Student: The target is the putative Se/S carrier protein-like domain-containing protein from Halanaerobium.

Target sequence: MNSGIKITEGKRSLNKLRKNNNSYYVIIFQSKEDSIKAEKILKENEIEYKIIPLPDVIEADCGRTIKIEKNLKEVLDIIIKYNIIYKEMYRVELKDNDIEFYKI

Starting binder: SEIEELYLKAFKFAQKIKARALRARIDGDPEGIEKPIQEFKDFYKKLPPEVRNYSFNDLKKRLEELRAQ

The predicted pose of the binder on its target:
């Protein structure tokens, strides 16, 4: 079931940040406390998000991550405004047989 | 302690710099990436050695990756 999973650093994301049906973003945190604080702020700002478990292919100490399906620019503005602490962010692309993770 | 408080303040500043650089990259604004990177370099030079650690080196690496993209 893990065939086709890839982590690819950043090269594609600069010029291809487009909305499509088969992609989303995952915000990775260092700690549960950071994840909960981030969630509270996103909720107060009416951002659509989901809490999901840490994808198996990503190494991190916190298993609680935030999925963002759209409006990444708005989410980043909120992160900057409120100084939300996160570890990493990935764009996740869903393909026929593969899930590809691109660090952004 | 005073060291831990300084570290937390410095870490929060560095994280905000990372987010600003990512935001500029998404806008296609290479000048917007360079300013946060320069601010980080100036800030990092002033940190006492006691508060420098792996997480600041990782942040430096990520900023360089954003610049190259």
């Amino acid at each position: 079931m893990n065939s086709g999973i890839k982590i690819t650093e950043g090269k594609r994301s600069l010029n291809k940040l487009r909305k499509n049906n088969n992609s989303y973003y995952v915000i990775i945190f260092q700690s549960k406390e950071d994840s909960i604080k981030a969630e509270k702020i996103l909720k107060e700002n009416e951002i659509e998000y989901k809490i999901i478990p840490l994808p198996d292919v990503i190494e991190a100490d916190c298993g609680r991550t935030i999925k963002i399906e759209k409006n990444l620019k708005e989410v980043l503005d909120i992160i900057i405004k409120y100084n939300i602490i996160y570890k990493e962010m990935y764009r996740v692309e869903l393909k026929d047989n593969d899930i590809e993770f691109y660090k952004i | 302690s005073e060291i831990e408080e300084l570290y937390l303040k410095a870490f929060k500043f560095a994280q905000k710099i990372k987010a600003r650089a990512l935001r500029a990259r998404i806008d296609g604004d290479p000048e917007g990436i360079e300013k946060p990177i320069q601010e980080f370099k100036d800030f990092y030079k002033k940190l006492p050695p006691e508060v420098r650690n792996y997480s600041f080196n990782d942040l430096k690496k990520r900023l360089e990756e954003l610049r190259a993209q």

Tutor: Every structure and outcome here is a computed prediction rather than a measurement.

Student: In the model, does K16Q in the binder's first helix tighten or loosen the complex?

Tutor: It tightens the predicted complex. Lys16 lies against the target's Ile80 and Asn83, whereas Gln16 hydrogen-bonds to Asn83. An amide can both donate and accept hydrogen bonds, which probably suits this uncharged polar partner. K16Q enters the working design.

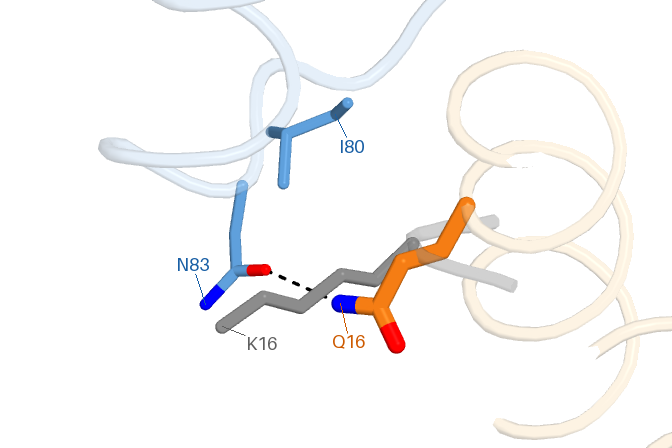
K16Q beside the target's Ile80 and Asn83, with the old side chain gray, the new one orange and target residues blue. These views use one predicted model apiece and draw its polar contacts as dashes; the discussion ignores those that don't recur across predictions.

Student: Is R23I, farther along that helix, neutral for predicted binding?

Tutor: No, it's detrimental. Arg23 stretches across the target's Lys73, Leu76 and Ile80 and forms a salt bridge with Asp77. Isoleucine loses the bridge and the Ile80 contact, and the binder shifts. Those losses apparently outweigh removing a positive charge near Lys73, so Arg23 stays.

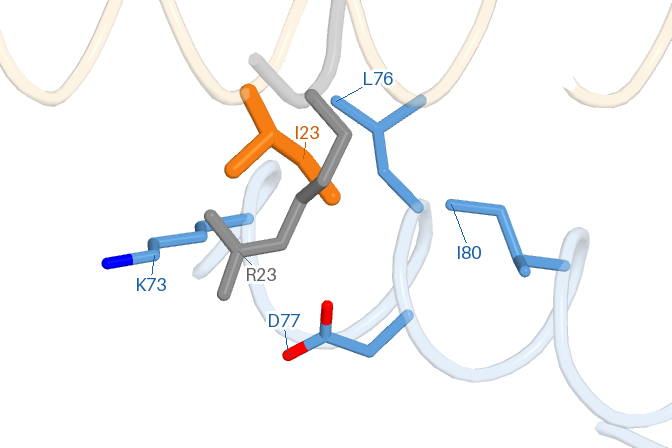
R23I with the target's Lys73, Leu76, Asp77 and Ile80.

Student: If Q16Y, K18Q and A19F are made together, does predicted binding suffer?

Tutor: Yes, severely, and the binder docks differently. Position 16 loses its hydrogen bond to the target's Asn83, and neither new aromatic ring finds a lasting contact. Gln18 trades lysine's salt bridge with the target's Glu88 for a hydrogen bond to Ile80's backbone. The rings may be too bulky, but no replacement is isolated, and none is kept.

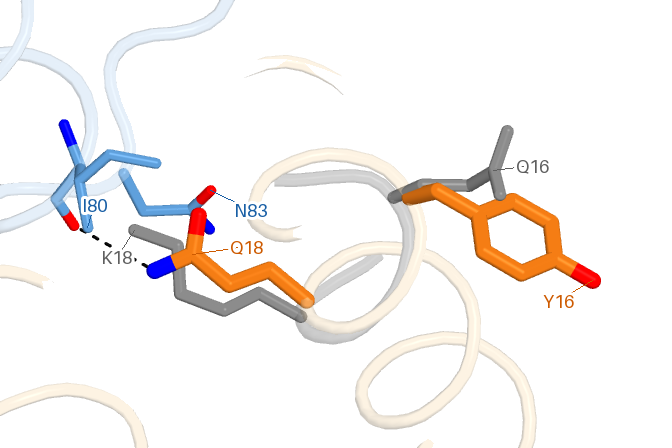
K18Q and Q16Y near the target's Ile80 and Asn83, with the old binder laid onto the new pose.

Student: True or false: relative to the working design, A19P, R23P and D27S favor binding in the model.

Tutor: False; they strongly disfavor it, and the model cannot place the binder reliably. Proline lacks the backbone NH that a helix needs, so the pair may distort the binding helix. The candidate also removes the side chains that form salt bridges with the target's Asp77 and Lys73.

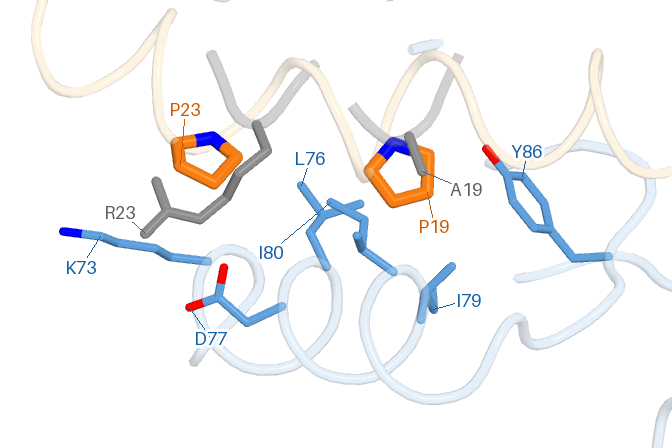
R23P and A19P laid onto the earlier pose, near the target's Leu76, Asp77, Ile80 and Tyr86.

Student: With A19P and L22I, does the modelled binder become less sticky?

Tutor: Yes, less sticky in the prediction. Pro19 rests against the target's Ile79, Ile80 and Tyr86, which alanine only grazes, and Ile22 keeps leucine's contacts with Leu76 and Ile104. However, the binder shifts, and its Phe11 and Lys12 lose contacts. Both new residues suit helices less well, so either could be responsible.

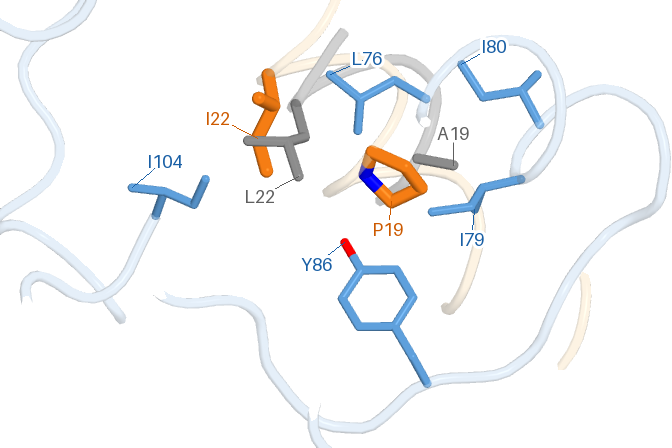
L22I and A19P by the target's Leu76, Ile80, Tyr86 and Ile104, with the old binder laid onto the new pose.

Student: Do Q15D and D27E tighten or loosen the computed complex?

Tutor: They loosen it greatly, leaving no dependable predicted arrangement. In the working design, Gln15 lies against the target's Tyr86 and Lys87, and Asp27 pairs with Lys73. Aspartate at 15 might be repelled by the target's nearby Glu88, while the longer Glu27 might misplace its charge. Their effects cannot be separated.

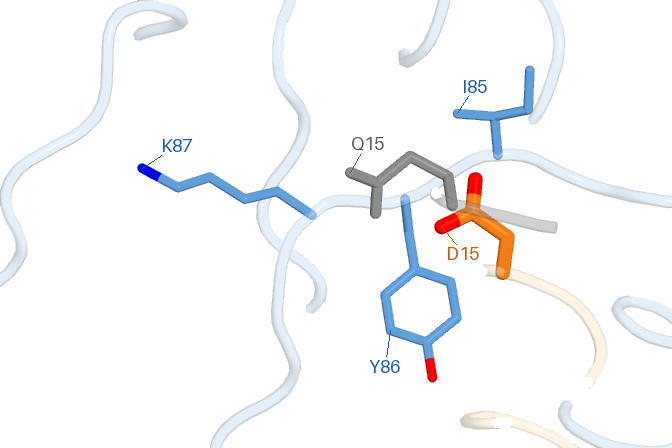
Q15D beside the target's Ile85, Tyr86 and Lys87.

Student: Is the combination of Q15R and I26L neutral in the prediction?

Tutor: No, it's beneficial. Arg15 retains glutamine's backbone hydrogen bond to the target's Tyr86 and adds one to the backbone of Lys87. Leu26 keeps isoleucine's contact with the target's Leu72 and also reaches Lys73. Arginine's reach and leucine's preference for helices could each help, and both join the working design.

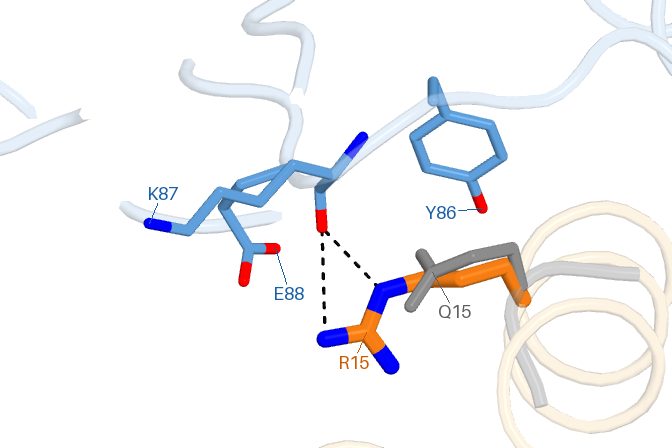
Q15R with the target's Tyr86, Lys87 and Glu88.

Student: With K12H and K60Y, does modelled binding suffer?

Tutor: No, it holds about steady. His12 keeps lysine's contact with the target's Ile85 and adds a hydrogen bond to Asn83, but the binder's Gln16 loses its own bond to that residue, perhaps an even exchange. Position 60, in the third helix, has no lasting target contact either way. Neither replacement is adopted here.

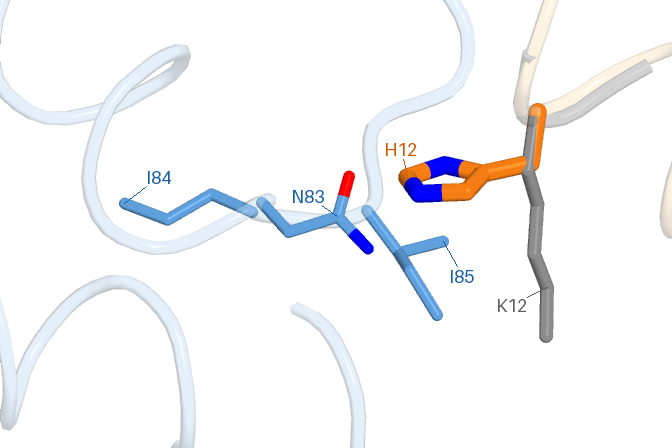
K12H by the target's Asn83, Ile84 and Ile85, with the old binder laid onto the new pose.

Student: True or false: Q16I, A19W and R23Q favor predicted binding.

Tutor: False; they disfavor it heavily, and no trustworthy pose emerges. Isoleucine's side chain cannot reproduce Gln16's hydrogen bonds to the target's Asn83 and the backbone of Ile79 and Ile84. Tryptophan may not fit where Ala19 meets the target's Ile80, and Gln23 lacks the charge to pair with Asp77. Any of these could contribute.

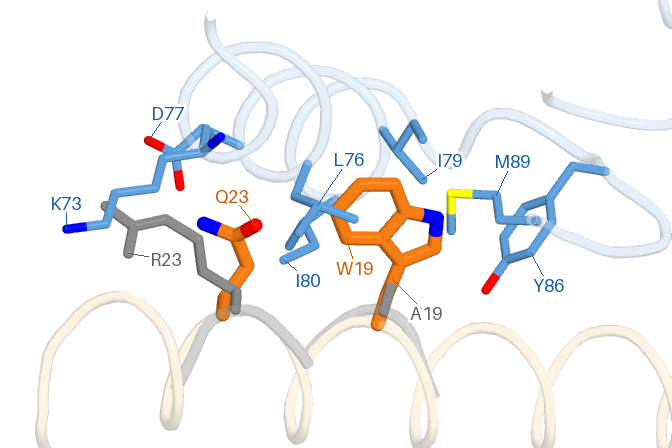
A19W and R23Q laid onto the earlier pose, near the target's Leu76, Asp77, Ile80 and Tyr86.

Student: Do K18N and R62K make the binder less sticky in the model?

Tutor: Yes, the modelled grip weakens. Asn18 hydrogen-bonds to the target's Tyr86 but gives up the salt bridge to Glu88. In the third helix, Lys62 loses arginine's contact with the target's Lys103. The binder shifts, and its Asp58 no longer pairs with Lys103. The lost charge pairs plausibly explain the decline.

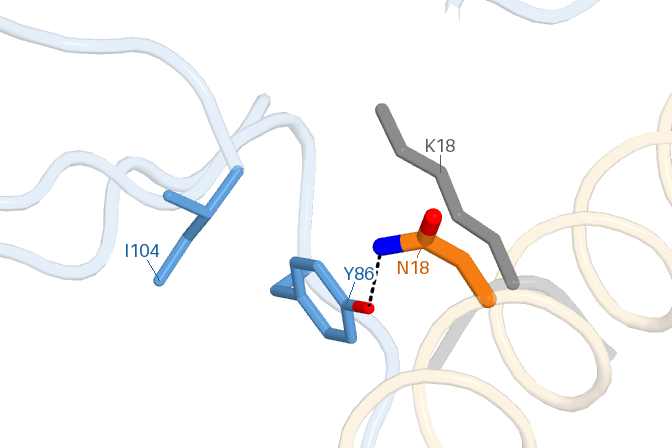
K18N near the target's Tyr86 and Ile104, with the old binder laid onto the new pose.

Student: Does Y54R tighten or loosen the predicted complex?

Tutor: Neither; it scores about the same in the model. Neither tyrosine nor arginine at this third-helix position stays in touch with the target, so the new charge has no partner there. The working design keeps Tyr54.

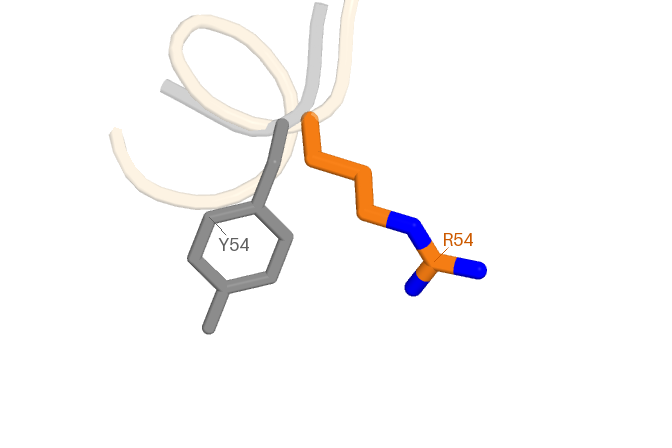
Y54R, with the old binder laid onto the new pose and no target residue close enough to draw.

Student: Is K41E neutral as far as computed binding goes?

Tutor: Yes, essentially neutral. Position 41 sits in the second helix, away from the target, which probably explains why reversing its charge matters so little. Lys41 stays.

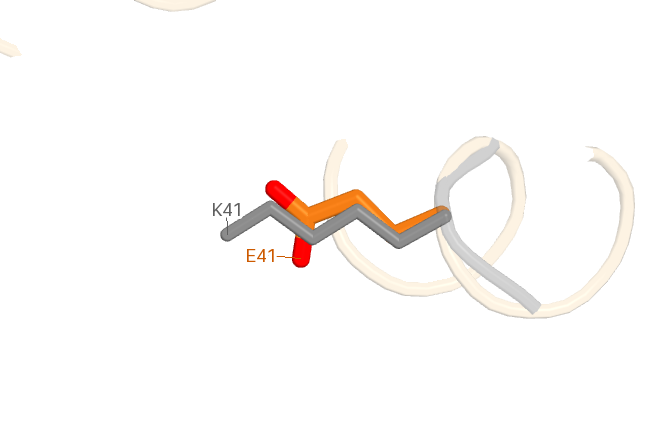
K41E, with no target residue close enough to draw.

Student: If K18A and L22D are introduced, does predicted binding suffer?

Tutor: Yes, it suffers. Ala18 touches the target's Ile104 but cannot pair with Glu88. Asp22 gains a hydrogen bond to the target's Tyr25 and a salt bridge with Arg91, yet loses leucine's contact with Leu76. The new polar links apparently do not repay the lost charge pair and hydrophobic packing.

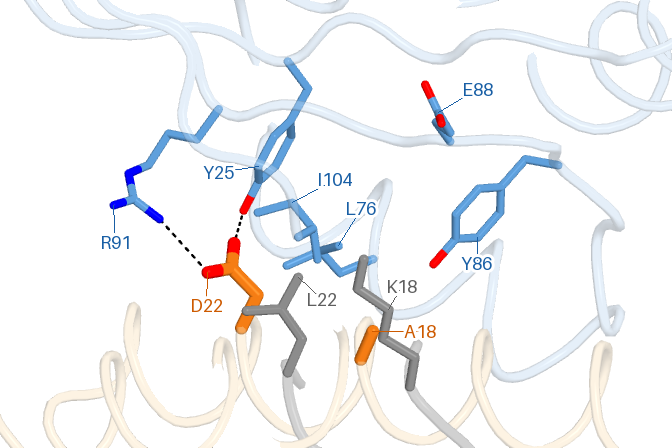
L22D and K18A among the target's Tyr25, Leu76, Glu88, Arg91 and Ile104.

Student: True or false: F11Y, D27K and D58R favor binding in the model.

Tutor: False; predicted binding is far poorer, with no reliable docking. Asp27 and Asp58 pair with the target's Lys73 and Lys103, so reversing their charges probably turns attraction into repulsion. Tyr11 also adds a hydroxyl where phenylalanine meets the target's Gln30, with an effect that cannot be singled out.

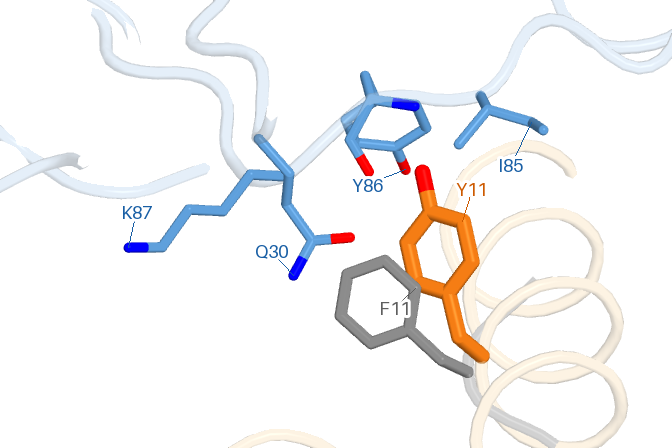
F11Y laid onto the earlier pose, near the target's Gln30, Ile85, Tyr86 and Lys87.

Student: With L22M and D27W, is the modelled binder less sticky?

Tutor: Yes, much less in the prediction, and its position becomes uncertain. Methionine is hydrophobic like Leu22, though more flexible, and might still suit the target's Leu76 and Ile104. I suspect the bulky Trp27 more, since it cannot form aspartate's salt bridge with the target's Lys73, but this pair alone cannot show that.

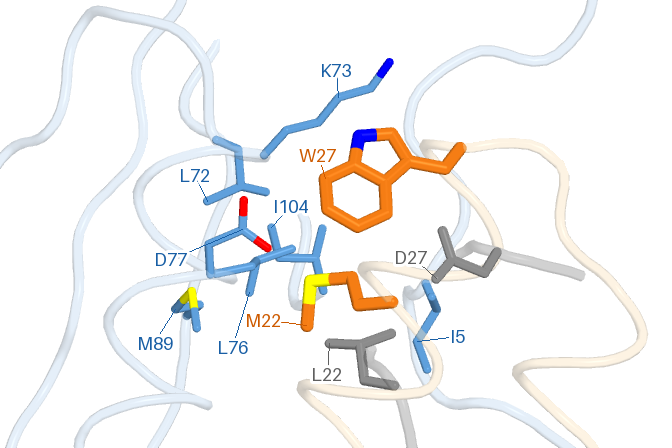
L22M and D27W near the target's Leu72, Lys73, Leu76 and Ile104.

Student: Do K12H, R25A and K60F tighten or loosen the computed complex?

Tutor: They tighten it in the model. His12 again takes over Gln16's hydrogen bond to the target's Asn83. Arg25 has no lasting contact in the working design, whereas Ala25 nestles against the target's Leu14 and its backbone hydrogen-bonds to the target's Arg18. Phe60 stays clear of the interface. Since K12H with K60Y is neutral, a closer approach at 25 is a plausible cause, though unproven. All three are carried forward.

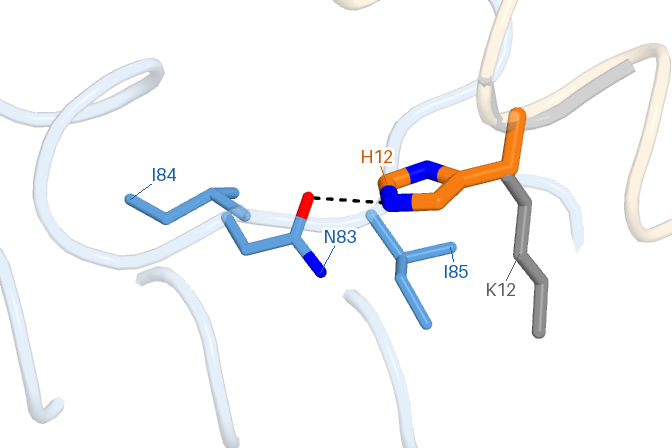
K12H beside the target's Asn83, Ile84 and Ile85, with the old binder laid onto the new pose.

Student: Are Q16M, L59R and E64K together neutral for predicted binding?

Tutor: No, they're detrimental. Met16 still touches the target's Asn83 but loses glutamine's hydrogen bonds to the backbone of Ile79 and Ile84. Arg59 gains a salt bridge with the target's Glu88, and position 64 remains out of contact. The lost hydrogen bonds may matter, but the blame could lie elsewhere.

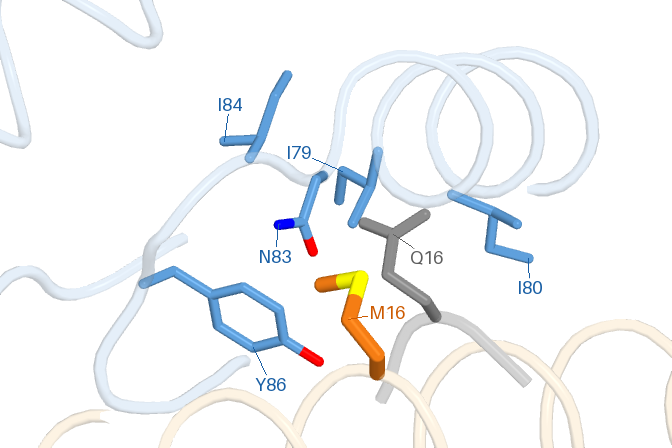
Q16M with the target's Ile79, Ile80, Asn83, Ile84 and Tyr86.

Student: With L59R alone, does modelled binding suffer?

Tutor: Yes, it suffers. Leu59 has no lasting target contact, while arginine reaches the target's Glu88 but also brings its charge close to Lys103. That repulsion, or disturbed packing within the binder, may outweigh the salt bridge. L59R could therefore explain the previous candidate's decline without Q16M.

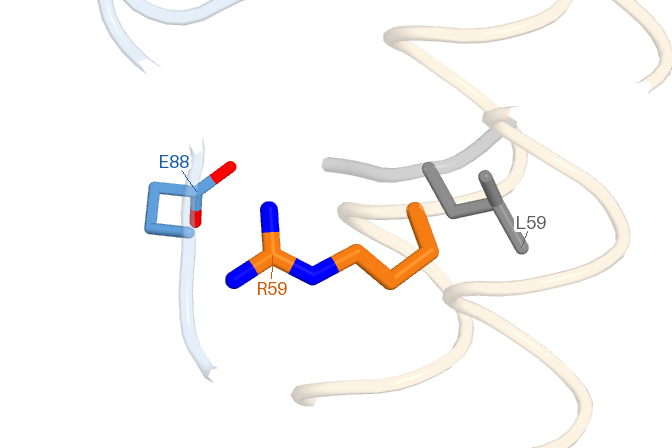
L59R with the target's Glu88.

Student: Which design comes out best overall?

Tutor: The one carrying K12H, Q15R, K16Q, R25A, I26L and K60F. Its predicted binding is far better than the starting binder's, and its interface is modelled with confidence.

Final binder: SEIEELYLKAFHFARQIKARALRAALDGDPEGIEKPIQEFKDFYKKLPPEVRNYSFNDLFKRLEELRAQ

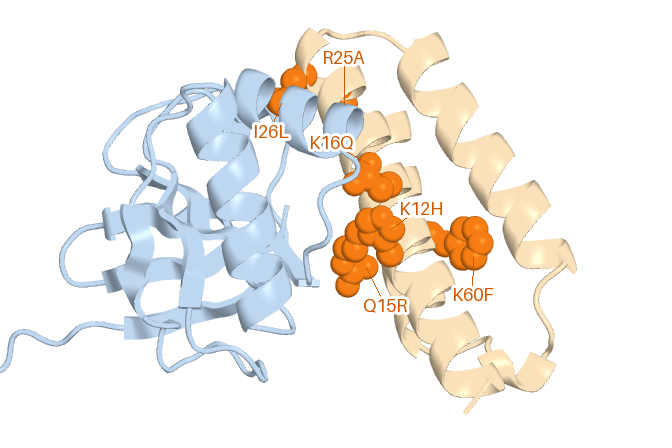
The final complex, with the target pale blue, the binder pale orange and side chains that differ from the start as orange spheres.

Student: What does this target want from a binder?

Tutor: The predictions favor an unbroken first helix with a hydrophobic middle: a small Ala19 against the target's Ile80, Leu22 against Leu76 and Ile104, Ala25 against Leu14, and Leu26 against Leu72. At one end, they favor hydrogen-bonding side chains, with His12 meeting the target's Asn83 and Gln16 reaching the nearby backbone. Around these sit complementary charges: Arg15 and Lys18 for the target's Glu88, Arg23 for Asp77, and Asp27 for Lys73.

They disfavor isoleucine at 23 and arginine at 59. Prolines in the binding helix, large rings at 19, and losing Lys18 or Asp27 also accompany poorer predictions, though only in combined replacements. Positions 41 and 54 appear tolerant, and a new salt bridge is no guarantee of a better predicted complex.